Designing a minibinder for a YCII-related protein

A lone tryptophan, in a site otherwise rich in methionine, marks one face of a YCII-related domain-containing protein from a Chloroflexota bacterium. That face is our target, and we start from a helical minibinder of 72 residues.

Target sequence: MQKYLVLYYATESTMQAMMNSTPEDMQAVMGAWKAWADRCGDALVEMSPLSPGGRMTASGSSMNEMGVVTYSVLQAEDLESAQALLADHPHLGSAGCGIEVYGTMSLPWQ

Starting binder: SERGLIRAFEREQRRIVARLQREGRTLAEAAQELHDAFRANLERYKDVLSERAKLSFASIRFAALPSFAMSQ

Modelled complex:
Amino acid sequence: MQKYLVLYYATESTMQAMMNSTPEDMQAVMGAWKAWADRCGDALVEMSPLSPGGRMTASGSSMNEMGVVTYSVLQAEDLESAQALLADHPHLGSAGCGIEVYGTMSLPWQ
Amino acid sequence: SERGLIRAFEREQRRIVARLQREGRTLAEAAQELHDAFRANLERYKDVLSERAKLSFASIRFAALPSFAMSQ
């Protein structure tokens, strides 16, 4: 079992549509994500929406490029298994939205 | 500045979430109040916010309702 970092990104068009969402729309989206989380059970270690981020370089700080709106951490045997847990995720139902999945590696002091 | 307005909006949404939690409000009431504040801010700053900054406001709004619901 290995932890997988999952990043959920949205396009500008999806973000634009979110601007026009009703309170009922927002509740429905949250409900679909919760239903997915419930299906994952203990395989879902954590999940949280993200506020707008920052970007740091040697030359300074700026607002992050738009994209990542949520993260989660999954327990899975391998990348294919982690992706299988995400196959029915509601985020994939939005045109242009996507999910990025990365396996984690242990550091020598962990 | 746009960054300042985005951060001020985030603080406002967090304050609203905290108040609604203290008052024991329902999910539907919270969704409505957070939406109303979002729309009011967009209208108030419509002539000074870039389209990209407005998308940051939308992202903050998207995060606020789950934050309200997750406080157990």

Every structure and binding effect here is a computational estimate that only experiments could confirm. Each mutant makes two mutations in the current lead, initially the starting binder, and is compared with it, so neither mutation is tested alone.

What happens with Ala31 to Lys and Phe62 to Leu?

Result: The mutant is far inferior by the score. In the lead, Ala31 of the binder's second helix rests against target Pro23 and Gln27, while Phe62 of the third touches target Met18 and Met26. The mutant has no reliably predicted pose, so its contacts cannot explain the loss.

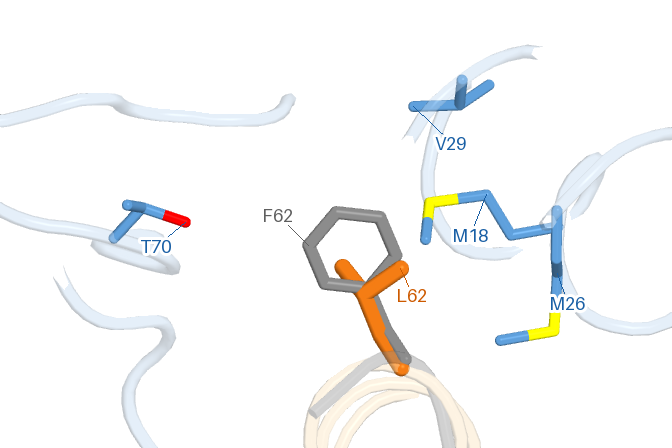
Phe62 to Leu near target Met18 and Met26, with the old side chain gray, the new one orange and target residues blue. Dashes in these pictures mark polar contacts in a single prediction; only those that persist from model to model count as bonds in the text.

How about Glu51 to Asp with Phe62 to Asp?

Result: Predicted binding is essentially unchanged, and the lead stays. Binder position 51 hardly reaches the target either way. Asp62 keeps target Met18 but loses Met26. A charge would normally suit these greasy neighbors poorly, and the contacts leave its tolerance unexplained.

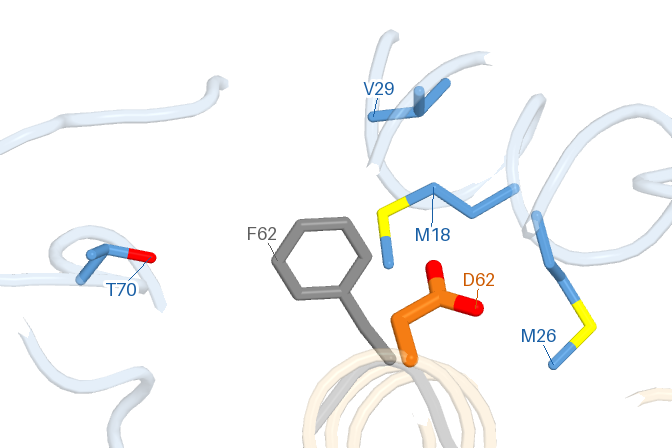
Phe62 to Asp near target Met18 and Met26.

What do Glu10 to Phe and Leu65 to Phe do?

Result: They are predicted to diminish binding. In the binder's first helix, Phe10 trades a hydrogen bond to target Ser51 for packing against Ser51 and Pro52. In the third, Phe65 moves from target Met26 and Gln27 to Met30. Neighboring contacts shift too, perhaps to accommodate the rings.

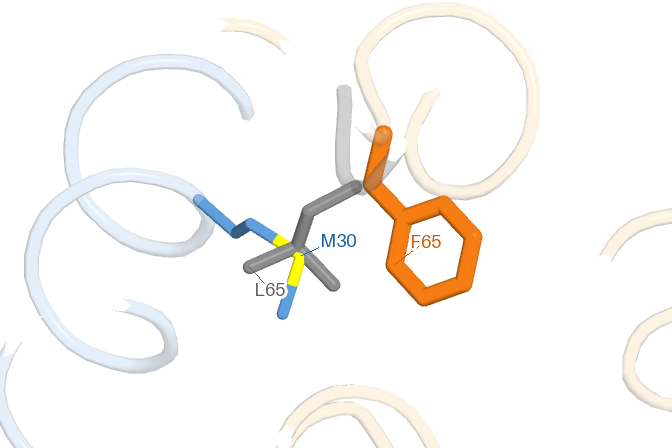
Leu65 to Phe beside target Met30, with the old binder laid onto the new pose.

And Glu10 to Arg with Glu51 to Gln?

Result: This mutant is inferior by the score. Arg10 still hydrogen bonds to target Ser51, and Gln51 only grazes the target. Binder Pro66 slips off target Pro49, but the contacts offer no clear cause.

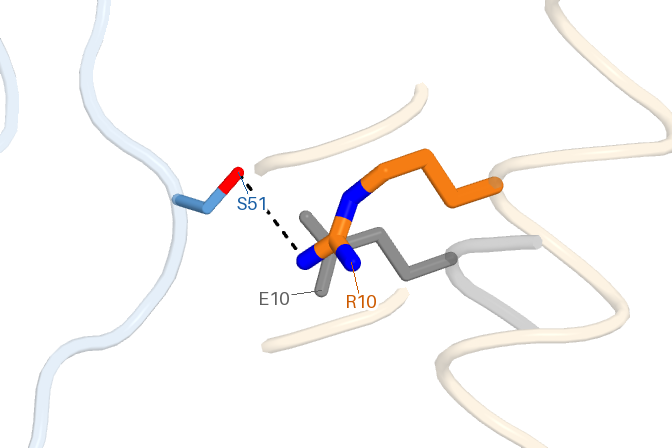
Glu10 to Arg beside target Ser51.

How do Ala31 to Val and Arg61 to His fare?

Result: Predicted binding falls sharply. Val31 keeps the alanine's partners. Binder Arg61, however, reaches from the third helix to hydrogen bond with the backbone of target Met18 and Ser21, and His61 holds no lasting contact. Histidine may be too short, though valine could share the blame.

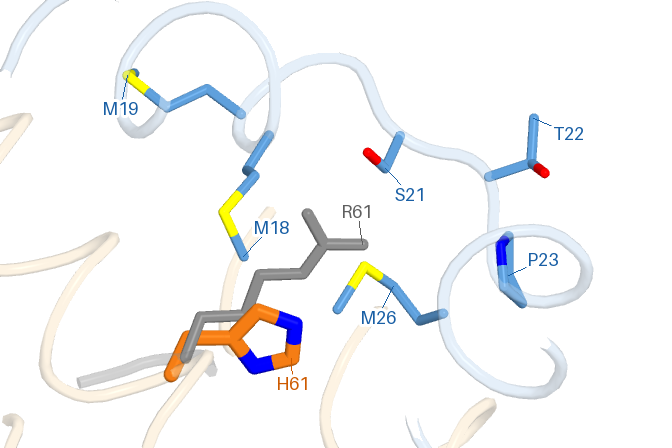
Arg61 to His near target Met18, Ser21 and Met26.

What about Glu10 to Pro and His35 to Ala?

Result: By the score, the pair is greatly inferior. No dependable pose emerges. Proline cannot make Glu10's bond to target Ser51 and may disrupt the first helix, while alanine removes the ring that rests on target Pro23.

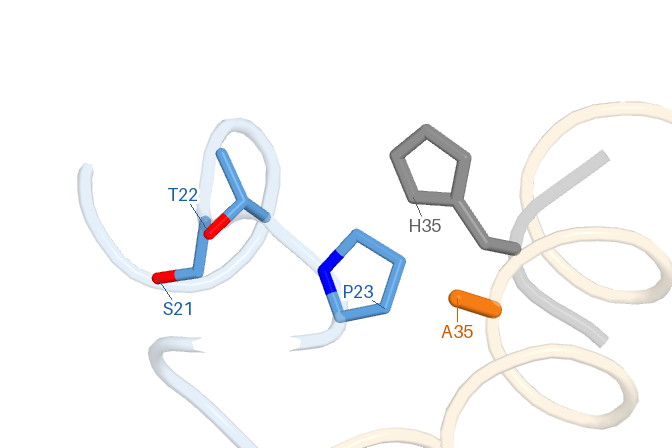
His35 to Ala near target Ser21, Thr22 and Pro23.

Where do Phe38 to Leu and Leu65 to Thr take us?

Result: The mutant is predicted to diminish binding, so the starting binder remains the lead. Leu38, in the second helix, only brushes target Met19, which the phenylalanine packs against. Thr65 keeps target Met26 and swaps Gln27 for Met30. Small, polar threonine may cover those methionines less well than leucine.

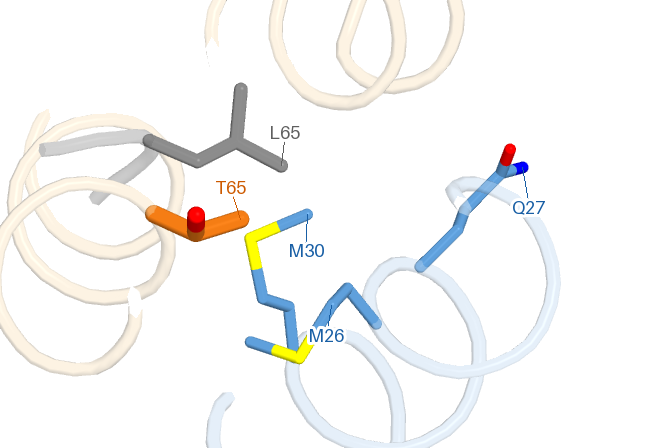
Leu65 to Thr among target Met26, Gln27 and Met30.

What follows from Glu51 to Pro and Pro66 to Met?

Result: This mutant is far superior by the score and becomes the current lead. Binder Met66 keeps the proline's partners, target Met30 and Pro49, and extends to Trp33 and Thr70. A flexible, nonpolar chain plausibly fills this recess better, and removing a proline may steady the third helix. Pro51 makes no persistent contact but could help shape that helix's start. The gain comes despite binder Glu10 losing its bond to target Ser51.

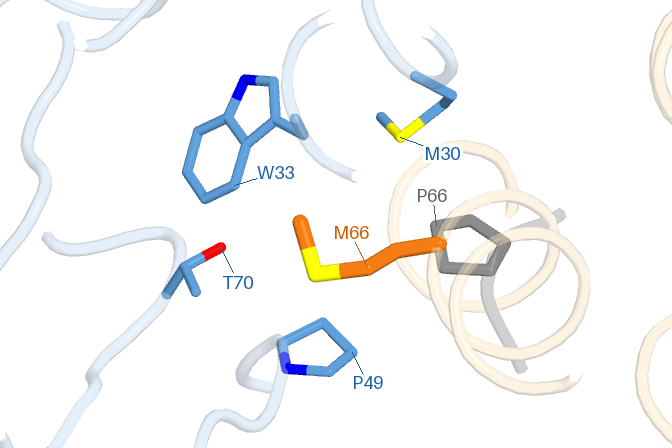
Pro66 to Met among target Met30, Trp33, Pro49 and Thr70.

What is the effect of Phe62 to His and Met70 to Leu?

Result: The score is about level, and the lead is kept. His62 touches target Met18 and Met26 as well as Met30, the phenylalanine's partner in this lead. Near the binder's end, Leu70 retains target Lys34 and Met47 but loses Trp33. Gains and losses may cancel.

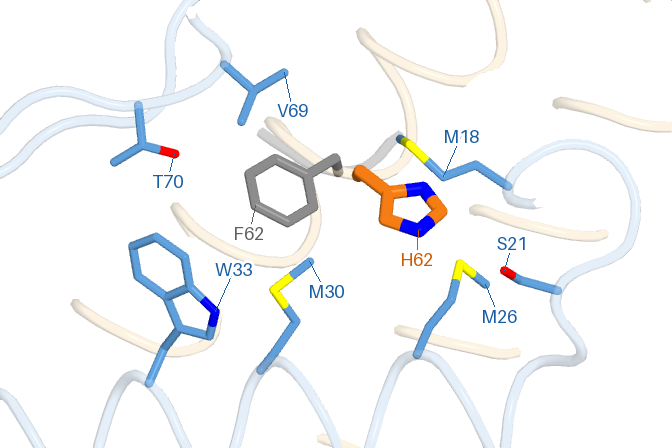
Phe62 to His near target Met18, Met26 and Met30.

How does Phe38 to Leu do alongside Ser56 to Arg?

Result: The pair is predicted to boost binding, and both mutations pass into the new lead. Ser56, in the third helix, touches only target Pro52. Arg56 also lies along target Met63 and Met66 and hydrogen bonds to the backbone of Asn64. A long stem with a polar tip suits such a loop, making arginine the likelier contributor, since Leu38 again only skims target Met19. Binder Glu10 also regains its bond to target Ser51.

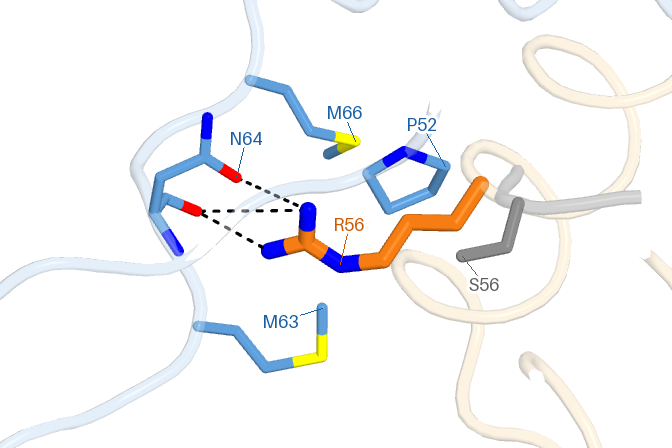
Ser56 to Arg beside target Pro52, Met63, Asn64 and Met66.

What if we make Lys54 to Val and Phe62 to Leu?

Result: The mutant is inferior by the score. Val54 gains a firmer contact with target Met19, but binder Leu55 and Arg39 lose theirs. Phe62 in this lead spans target Met18, Met26, Met30 and Val69, whereas Leu62 reaches only Met18 and Met30. Reduced coverage may contribute, although the earlier aspartate result argues against size alone.

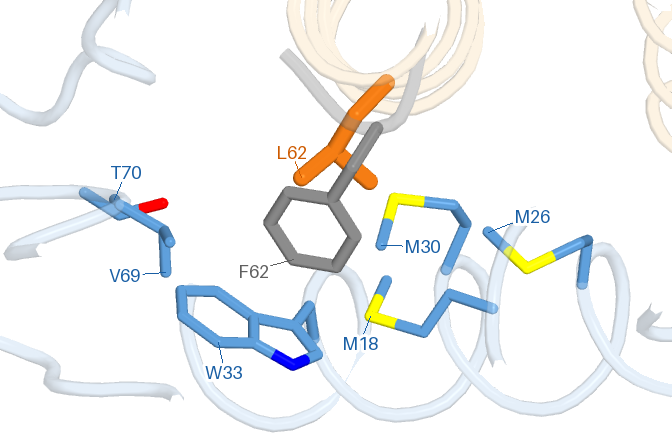
Phe62 to Leu near target Met18, Met26, Met30 and Val69.

What comes of Ala58 to Val and Ile60 to Leu?

Result: Predicted binding holds roughly steady, leaving the lead in place. On the third helix, Val58 adds target Met18 to Met19, and Leu60 adds target Ser51 to Pro52. These modest nonpolar swaps appear to fit, but losses elsewhere, including Glu10's hydrogen bond, may offset them.

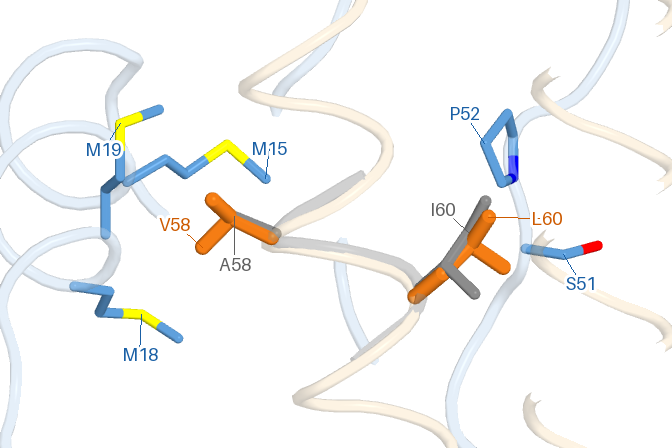
Ala58 to Val and Ile60 to Leu near target Met18, Met19, Ser51 and Pro52.

How about Ala58 to Arg with Met66 to Gln?

Result: They are predicted to diminish binding greatly. Gln66 keeps all the methionine's partners, adds target Met47 and even hydrogen bonds to Thr70. Yet burying an amide among nonpolar groups can cost more than one bond repays. Arg58 also brings bulk and charge beside target Met19, from which binder Arg39 and Leu42 detach. Either mutation could be responsible.

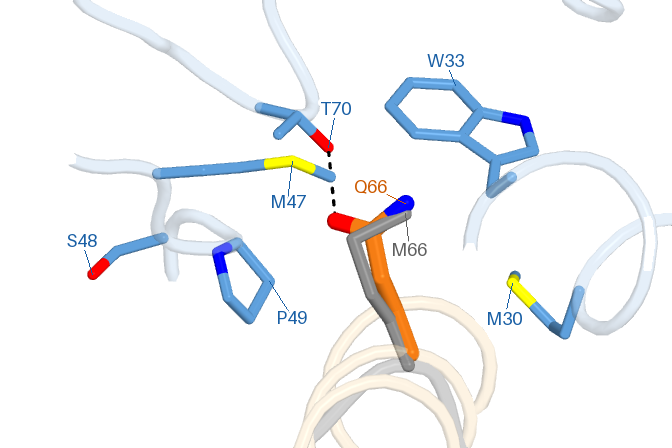
Met66 to Gln among target Met30, Trp33, Met47, Pro49 and Thr70.

What do Arg3 to Met and Arg39 to His change?

Result: The score barely moves, and the lead stands. Met3, near the binder's start, still lies against target Met63, and His39, in the second helix, still bonds to the backbone of target Met19. Neither job seems to require arginine.

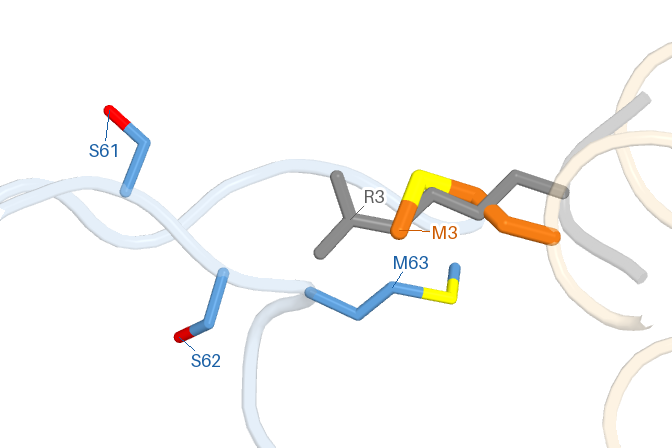
Arg3 to Met beside target Ser62 and Met63.

And Ala31 to Met with Ile60 to Trp?

Result: This mutant is much inferior by the score. Met31 leaves target Pro23 for Gln27 and Met30, while Trp60 leaves target Pro52 for Ser51. Binder Arg3 and Glu10 lose their contacts too, suggesting that the added bulk unsettles the fit.

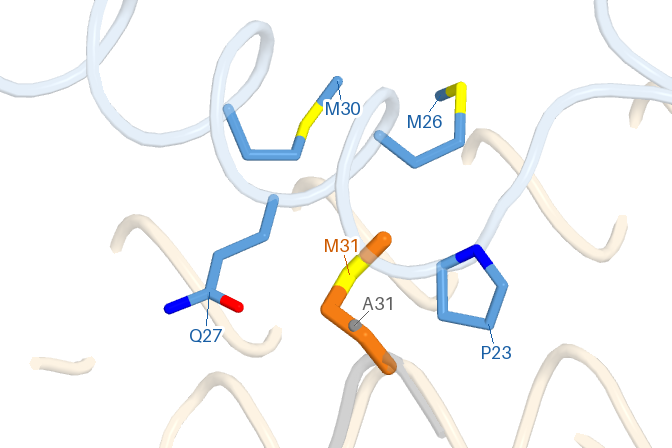
Ala31 to Met near target Pro23, Gln27 and Met30.

What happens with Arg56 to Asp and Ala69 to Pro?

Result: Predicted binding is diminished. Short Asp56 keeps only target Pro52, and binder Arg52 loses its salt bridge to target Glu65, where the new negative charge is probably unwelcome. Pro69 gives up the alanine's contact with target Met30 and may distort the end of the third helix.

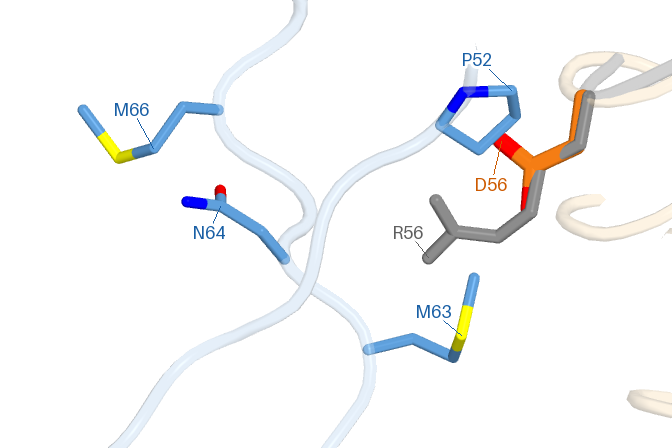
Arg56 to Asp near target Pro52, Met63, Asn64 and Met66.

How do Gln32 to Arg and Phe62 to Gln fare?

Result: The mutant proves inferior by the score. Arg32, in the second helix, stays on target Pro23 and adds a salt bridge to Glu24, while Gln62 keeps only target Met18. An exposed salt bridge may not repay the lost packing, though aspartate was tolerated at 62 in the starting binder.

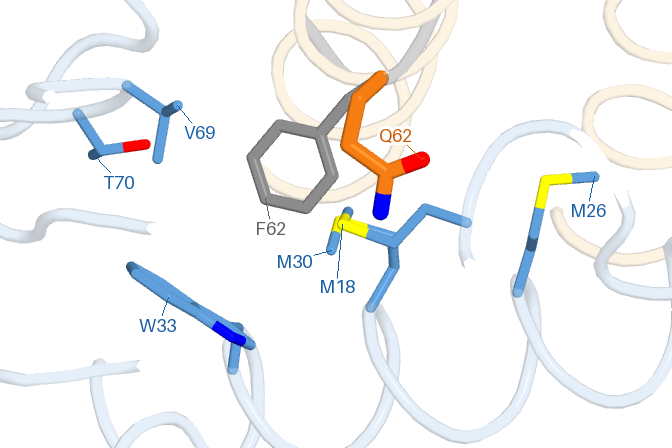
Phe62 to Gln near target Met18, Met26, Met30 and Val69.

What about Glu10 to Lys and Leu27 to Phe?

Result: A large drop in binding is predicted. Lys10 still bonds to target Ser51, and Phe27, in the second helix, adds target Met30 to Gln27. Binder Arg52 and Leu55 both lose target Met66, but the contacts do not account for so steep a fall.

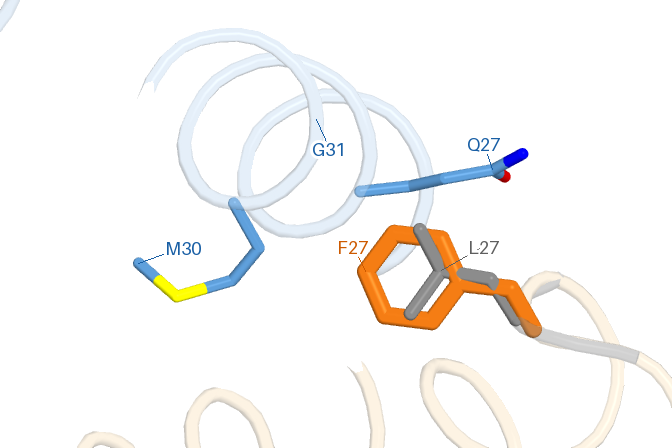
Leu27 to Phe near target Gln27, Met30 and Gly31.

The best design overall carries Phe38 to Leu, Glu51 to Pro, Ser56 to Arg and Pro66 to Met. It is far superior to the start by the score, and its interface is predicted with confidence.

Final binder: SERGLIRAFEREQRRIVARLQREGRTLAEAAQELHDALRANLERYKDVLSPRAKLRFASIRFAALMSFAMSQ

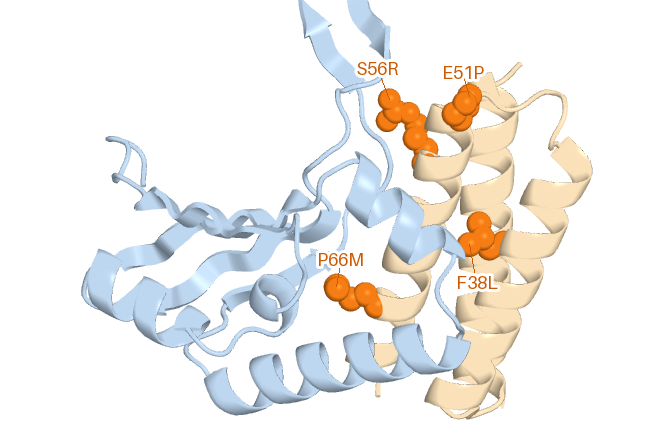
The final complex, with the target pale blue, the binder pale orange and side chains that differ from the start as orange spheres.

The predictions favor a third helix that lays nonpolar side chains across the target's methionines. They point to methionine at binder position 66, reaching target Met30, Trp33 and Pro49, with Leu55, Leu65 and a ring at 62 covering neighboring patches, though 62 is sometimes forgiving. Around that core they favor long arginines: binder Arg56 and Arg61 reaching the target's backbone, and Arg52 pairing with target Glu12 and Glu65. Positions 3 and 39 allow alternatives that preserve their contacts.

The predictions also favor keeping binder Ala31 small and Glu10 in place, since every mutant altering either scores lower, always with a second mutation involved. They argue against great bulk at 58 or 60, a polar group at 66, an acid at 56 and proline within the first helix or at 69. Added contacts alone are a poor guide, and the chemistry of each side chain has to suit the patch it covers.